The target is a STAS domain-containing protein from Micromonospora.

Target sequence: MSGLSITSVIRSTGVVVLVLRGSVGHADLAGFRDVLSDTLRARRPGRLEVDFAGVLDVDPAAAGPLAAAICAASSAATLVTVAHAPTVVGRELRLHGGGGLLV

Starting minibinder sequence: MSEKEFEKIKKEIEELLKNGEYLKAIKLVNKYYAKIKDDEQKKELIKLLIEAADEIFADIYSGKLSEKAKEEILKEYRKVMKEGMKLIQKQN

Structure prediction before any mutation:
């Protein structure tokens, strides 16, 4: 089954982790933004991590908007970070000025 | 910038984005981002590009643009978004 699956977990440290699985295409961007926004609003975490370890593929056309959403969500109140970033996502994060969000 | 002037500029940029004139829209954002002193007005311009990013990147990767056209759009987008994201991330 293609497409993006997102689940959230909370580490014992209080860090909220969005666990991404599958593939990220252009059609998945709206859903990703909704989950990200809803999670930040509902939990107001100090740190939220977007974990790509289970992501098999990211459409290059989706990588820029994905990076834009992640960068825009990070703030002094909530540090949003990215773990296991695919190469194309890491590149777009750095190009958006968000290289410091990579862990 | 006065609220009246800013709303006119914002509407112009929104129309360009709706019409698929992404390079023109991004250049106008770059122009006014450099001129505007009000951080909230700057943030609003950047948010317009964040909201349009899906369409902008779909255009870039459509296969219909020359490499030169693609690079020009990316250059302008990255120029303002790199600075704009720093501003978006600031605490009130």
């Amino acid at each position: 089954m293609s497409g993006l699956s997102i689940t959230s977990v909370i580490r014992s440290t209080g860090v909220v982790v969005l666990v991404l699985r599958g593939s990220v295409g252009h059609a998945d961007l709206a859903g990703f933004r909704d989950v990200l926004s809803d999670t930040l609003r509902a939990r107001r975490p100090g740190r939220l991590e977007v974990d790509f370890a289970g992501v098999l593929d990211v459409d290059p056309a989706a990588a820029g908007p994905l990076a834009a959403a992640i960068c825009a969500a990070s703030s002094a109140a909530t540090l949003v970070t990215v773990a296991h970033a695919p190469t194309v996502v890491g590149r777009e994060l750095r190009l958006h000025g968000g290289g410091g969000l990579l862990v | 910038m006065s609220e009246k002037e800013f709303e006119k500029i914002k509407k112009e940029i929104e129309e360009l984005l709706k019409n698929g004139e992404y390079l023109k829209a991004i250049k106008l954002v770059n122009k006014y981002y450099a001129k505007i002193k009000d951080d909230e007005q700057k943030k609003e311009l950047i948010k317009l590009l964040i909201e349009a990013a899906d369409e902008i990147f779909a255009d870039i990767y459509s296969g219909k643009l020359s490499e030169k056209a693609k690079e020009e759009i990316l250059k302008e987008y990255r120029k303002v978004m790199k600075e704009g994201m720093k501003l978006i991330q600031k605490q009130n």

Every structure and binding outcome here is a computed prediction, with no experimental measurement behind it.

## Step 1: Phe57Gln

Phe57, on binder helix 3, lies against the target's Gly64 and Pro65. Relative to the starting design, our first template, Phe57Gln probably binds far worse. The variant cannot be placed on the target with confidence. Glycine and proline offer a shallow, largely nonpolar surface, which presumably suits a flat ring better than an amide.

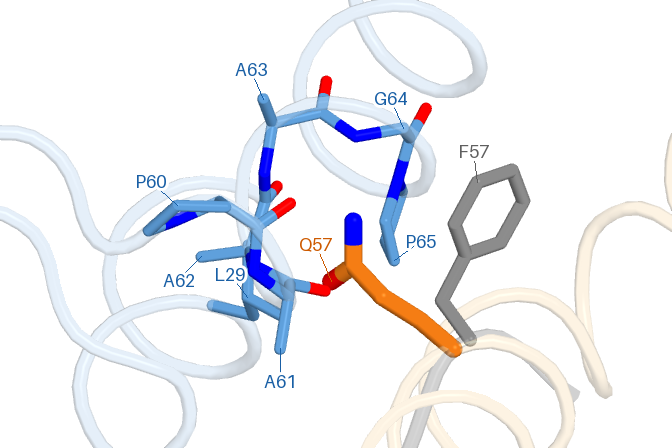
Phe57Gln overlaid on the template's pose near target Leu29 and Pro60 through Pro65, with the old side chain gray, the new one orange and target residues blue. The close-ups each come from a single predicted structure, whose polar contacts are dashed; some don't hold up in repeat predictions, and the text doesn't count them.

## Step 2: Arg78Lys

On binder helix 4, Arg78 forms a salt bridge with target Glu92 and touches Leu95. Set against the template, the Arg78Lys variant is predicted to bind more weakly. No reliable pose emerges. Since lysine keeps the charge, the shape or reach of arginine's flat guanidinium group may be what counts.

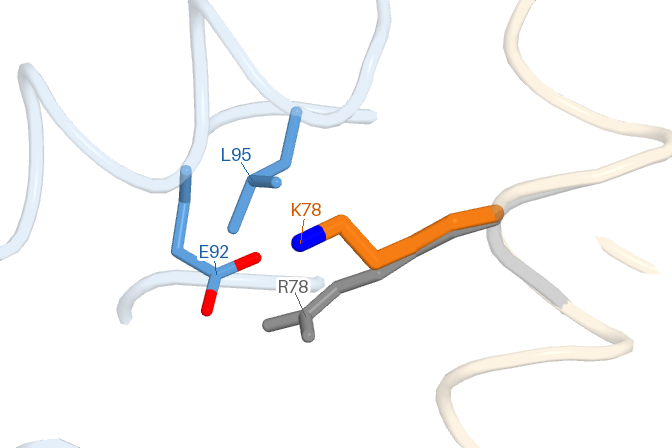
Arg78Lys overlaid on the template's pose, beside target Glu92 and Leu95.

## Step 3: Tyr33Lys

Tyr33 sits on binder helix 2 and makes no persistent contact with the target. As a result of Tyr33Lys, predicted affinity rises sharply, and this variant becomes the template. Lys33 has no lasting partner on the target either, so the contacts do not explain the gain. An effect on the binder's own fold or surface charge is possible.

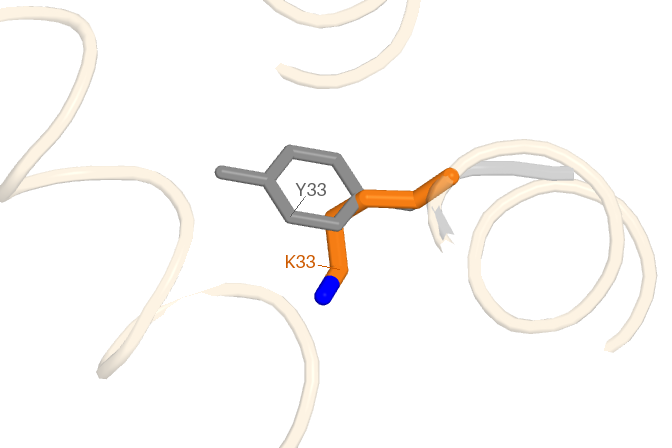
Tyr33Lys, with no target residue near enough to be shown.

## Step 4: Gln89Glu

Gln89, on binder helix 4, hydrogen-bonds to the backbone of target Cys71 and rests against that residue and Ser74. Gln89Glu underperforms the template by a wide margin in the prediction, and its position on the target is uncertain. Glutamate has nearly the same shape but cannot donate a hydrogen bond, and a negative charge near a backbone carbonyl may cost more than the missing bond itself.

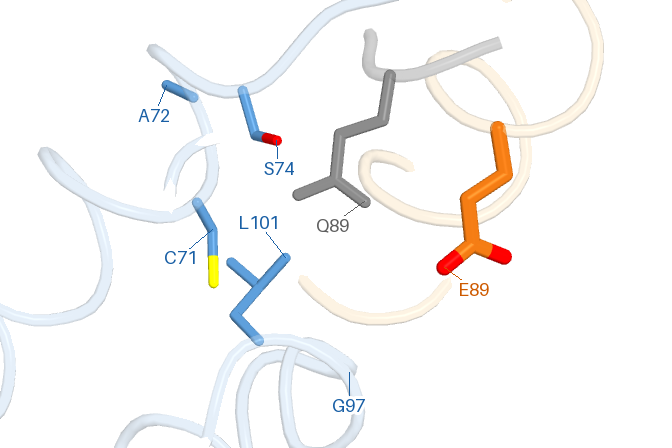
Gln89Glu overlaid on the template's pose, near target Cys71, Ala72 and Ser74.

## Step 5: Arg78Tyr

Back on helix 4, tyrosine replaces the binder's Arg78, which pairs with target Glu92 and leans on Leu95. This variant is expected to bind the target much better, so the template now carries both Lys33 and Tyr78.

Tyr78 hydrogen-bonds to Glu92 and packs against target Leu95 and His96, while the binder's Lys82 also picks up Leu95. The likely advantage is that tyrosine keeps a polar link to the glutamate while laying a rigid ring along the target helix. The salt bridge is apparently dispensable.

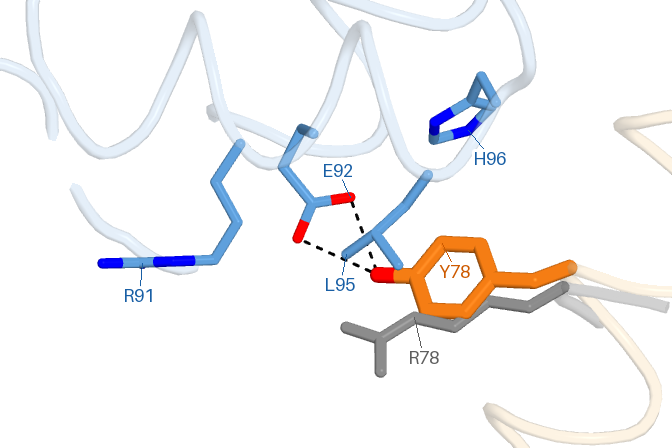
Arg78Tyr beside target Arg91, Glu92, Leu95 and His96.

## Step 6: Lys82Asp

One turn along binder helix 4, Lys82 touches target Leu95, and Lys82Asp reverses its charge. In terms of predicted binding, this is neither a clear gain nor a clear loss, and the template keeps lysine. Asp82 only grazes target Leu95, His96 and Gly97, while binder Met85 gains a contact with His96. Either position 82 contributes little or the new contact compensates.

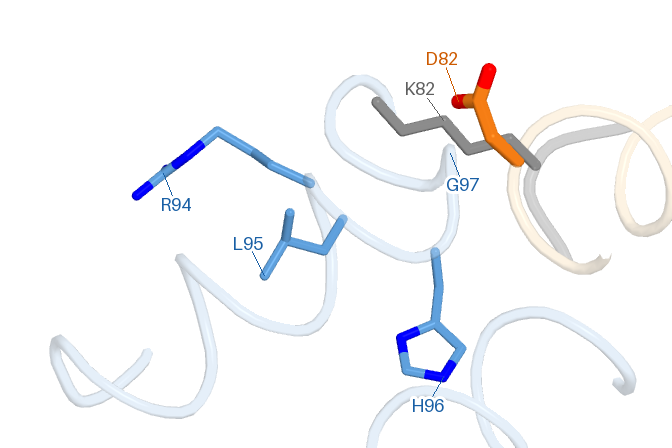
Lys82Asp near target Arg94, Leu95, His96 and Gly97.

## Step 7: Tyr61Ile

Tyr61, on binder helix 3, covers the target's Pro60 and Ala61. Relative to the template, Tyr61Ile probably binds much worse. The binder adopts a different pose, with Ile61 against target Thr7. That shift suggests that a short, branched side chain cannot hold the original patch as the ring does.

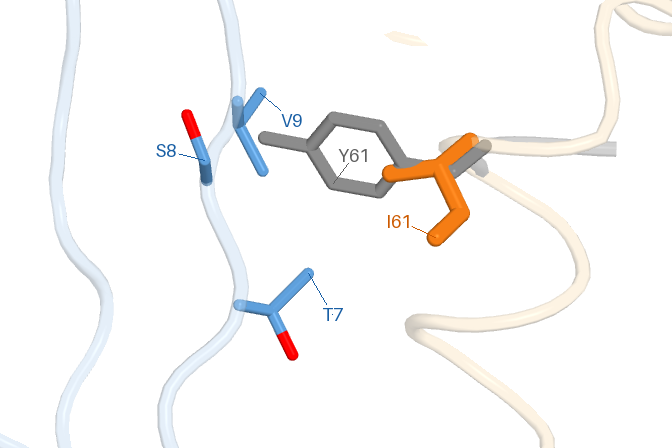
Tyr61Ile near target Thr7, Ser8 and Val9, with the template overlaid on the variant's pose.

## Step 8: Tyr61Asn

Tyr61Asn puts a small amide in place of the same binder ring over target Pro60 and Ala61. Between variant and template, the variant is computed to be far weaker. It finds no well-defined pose. Asparagine can hydrogen-bond, as tyrosine can, but probably lacks the surface to cover the proline.

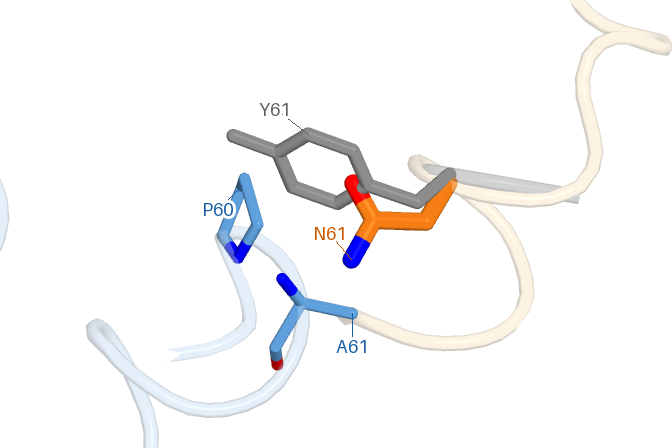
Tyr61Asn overlaid on the template's pose, beside target Pro60 and Ala61.

## Step 9: Asp54Glu

Asp54, on binder helix 3, touches target Leu29 and forms a salt bridge with Arg33. With Asp54Glu, essentially no predicted affinity is gained or lost, and the template stands. Glu54 keeps both interactions and also reaches target His26, packing against it and making a hydrogen bond that involves backbone. The longer side chain's flexibility may offset these additions.

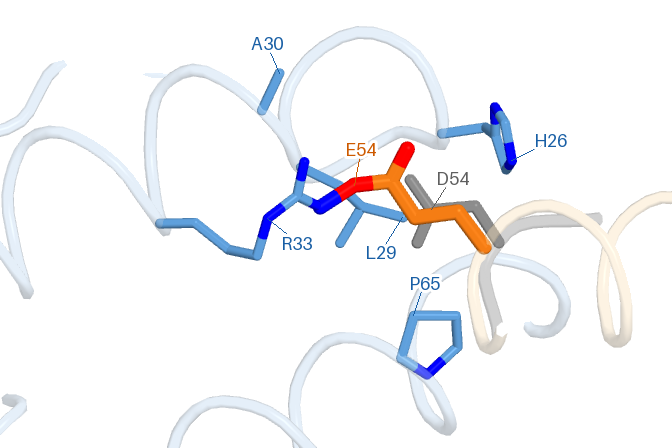
Asp54Glu among target His26, Leu29, Ala30, Arg33 and Pro65.

## Step 10: Tyr61Glu

Here a carboxylate replaces the ring of binder Tyr61, which sits on target Pro60 and Ala61. In the computed standing, Tyr61Glu falls far below the template. Glu61 still touches both residues, so the loss presumably lies in the kind of contact: a charged group is costly to strip of water and gets little back from proline and alanine.

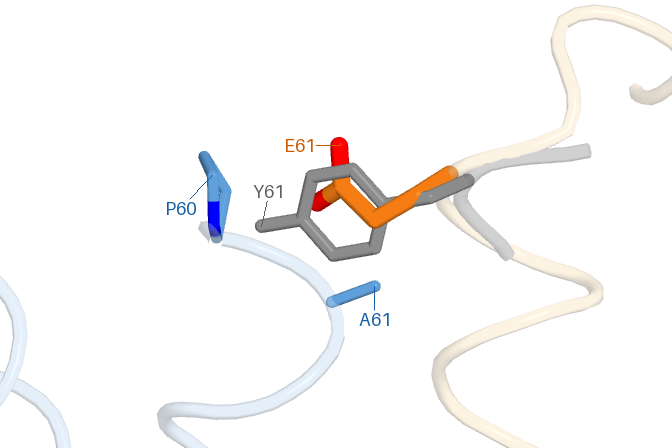
Tyr61Glu beside target Pro60 and Ala61.

## Step 11: Asp54Gln

Asp54Gln removes the binder charge that pairs with target Arg33, next to Leu29. The upshot is a variant expected to bind about as well as the template, and it is not carried forward. Gln54 hydrogen-bonds to Arg33 and to both the backbone and side chain of target His26, and it contacts His26, Leu29 and Pro65. Neutral interactions seem to serve as well as the salt bridge.

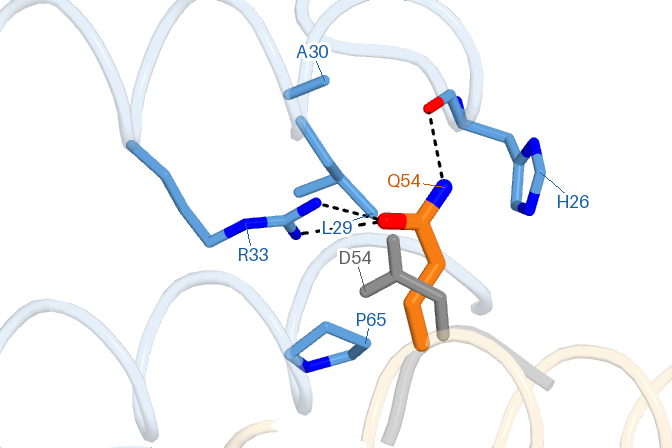
Asp54Gln among target His26, Leu29, Ala30, Arg33 and Pro65.

## Step 12: Tyr61Leu

Leucine now takes the place of binder Tyr61, the residue facing target Pro60 and Ala61. For modelled binding, Tyr61Leu is a large setback from the template. No trustworthy pose results. Taken with isoleucine, this argues that hydrophobicity alone is insufficient, and that the site favors tyrosine's flat face or its length.

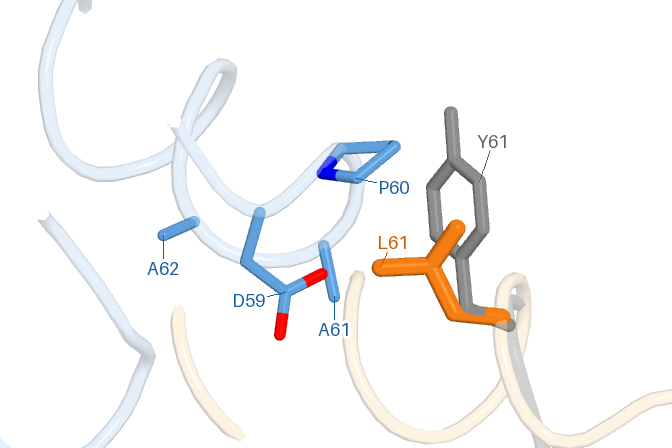
Tyr61Leu overlaid on the template's pose, near target Asp59 through Ala62.

## Step 13: Met85Glu

Met85, on binder helix 4, nestles against the target's Ala68, Cys71 and Ala72. Compared with the template, Met85Glu is predicted to bind worse. Glu85 touches target Cys71 and Gly97 but leaves both alanines, and binder Gln89 loses its hydrogen bond to Cys71 and its contact with Ser74. This patch of small, nonpolar side chains is probably a poor home for a charge.

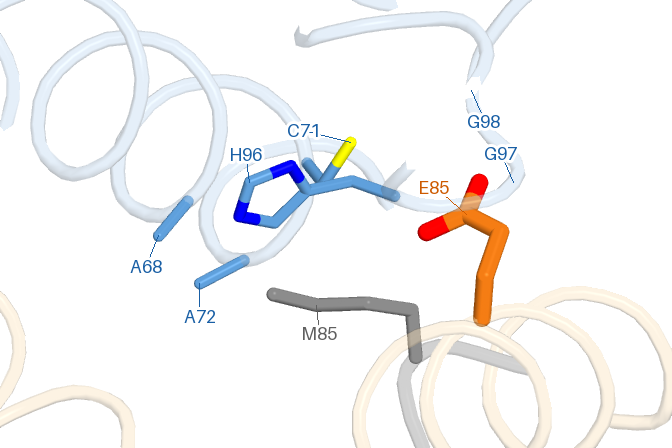
Met85Glu near target Ala68, Cys71, Ala72 and Gly97.

## Step 14: Phe57Asn

Phe57Asn exchanges the binder ring on target Gly64 and Pro65 for a short amide. Against the template, the variant comes out far weaker in the prediction. As with glutamine, there is no dependable placement on the target. Both results point to a need for nonpolar bulk here, although neither shows that it must be aromatic.

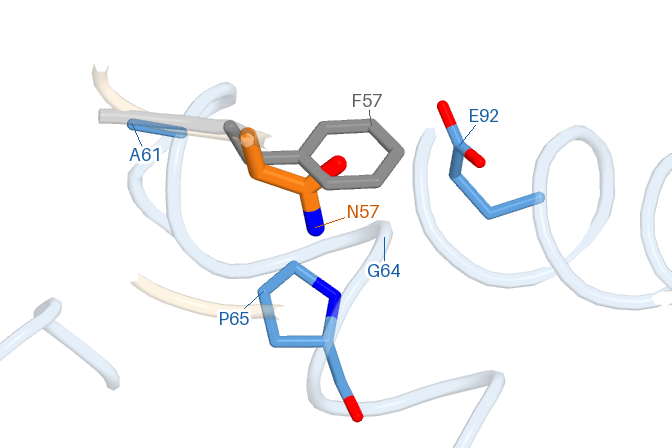
Phe57Asn overlaid on the template's pose, near target Ala61, Gly64, Pro65 and Glu92.

## Step 15: Tyr78Lys

The binder's Tyr78 hydrogen-bonds to target Glu92 and lies along Leu95 and His96. As a result of Tyr78Lys, a great deal of predicted affinity is lost, and the binding geometry is unresolved. Lysine has now fared worse than both arginine and tyrosine, which supports the idea that this site prefers a planar, hydrogen-bonding group to a simple positive charge.

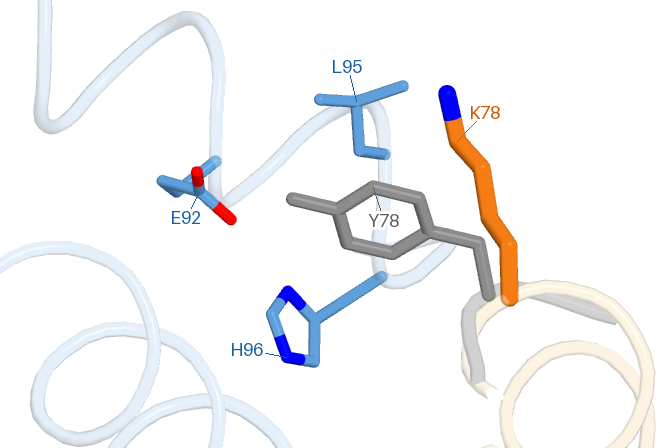
Tyr78Lys overlaid on the template's pose, beside target Glu92, Leu95 and His96.

## Step 16: Asp54Asn

Asp54Asn keeps the size of the binder residue that meets target Leu29 and Arg33, but neutralizes it. In predicted binding it roughly matches the template, which retains aspartate. Asn54 touches target His26 and Leu29, with no link to Arg33. This is the cleanest indication that the salt bridge adds little, perhaps because water competes for both partners.

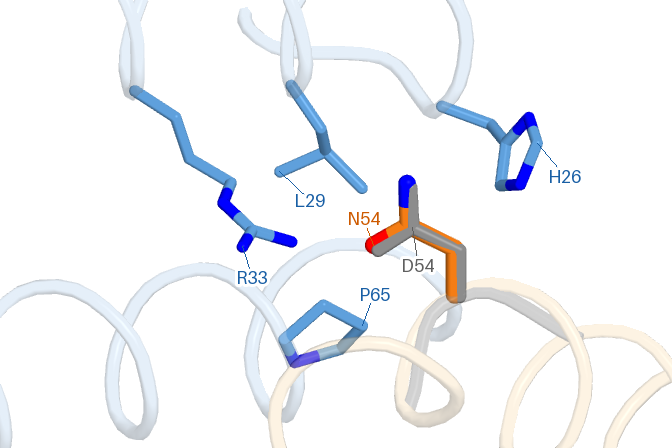
Asp54Asn among target His26, Leu29, Arg33 and Pro65.

## Step 17: Met85Tyr

Met85Tyr brings a ring to the binder position that contacts target Ala68, Cys71 and Ala72. This variant is expected to bind about the same, so the template keeps methionine. Tyr85 stays on Cys71 and trades the alanines for target Gly97, Gly98 and Leu101. Binder Gln89 loses its Cys71 hydrogen bond and Ser74 contact, just as with Glu85, but here the ring's new packing may make up the difference.

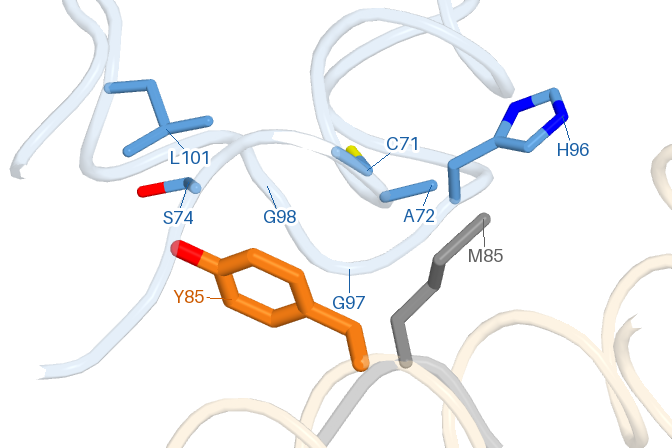
Met85Tyr near target Cys71, Ser74, Gly97, Gly98 and Leu101.

## What the target wants from a binder

The best design overall carries Tyr33Lys and Arg78Tyr. It is predicted to bind far better than the starting design, and its interface is modelled with confidence.

Final sequence: MSEKEFEKIKKEIEELLKNGEYLKAIKLVNKYKAKIKDDEQKKELIKLLIEAADEIFADIYSGKLSEKAKEEILKEYYKVMKEGMKLIQKQN

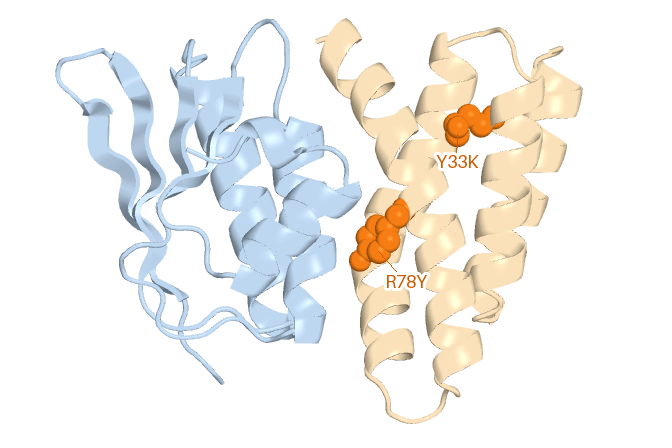
The whole final complex, with the target pale blue, the binder pale orange, and the substituted Lys33 and Tyr78 side chains as orange spheres.

The predictions favor aromatic side chains on binder helices 3 and 4: Phe57 on target Gly64 and Pro65, Tyr61 on target Pro60 and Ala61, and Tyr78 along target Leu95 and His96, with a hydrogen bond to Glu92. Near target Cys71, they favor a large, uncharged residue at binder position 85, either methionine or tyrosine, and glutamine over glutamate at 89. Lysine is strongly preferred to tyrosine at binder position 33, for reasons the interface does not reveal.

Binder positions 54 and 82 are more forgiving. Aspartate, glutamate and their amides are about equivalent at 54, and 82 accepts a charge reversal, so an extra contact or a salt bridge need not mean tighter predicted binding.

The predictions argue against amides at binder position 57, aliphatic, small polar or acidic replacements at 61, lysine at 78, and glutamate at 85 or 89. On this surface they appear to reward well-placed rings more than paired charges.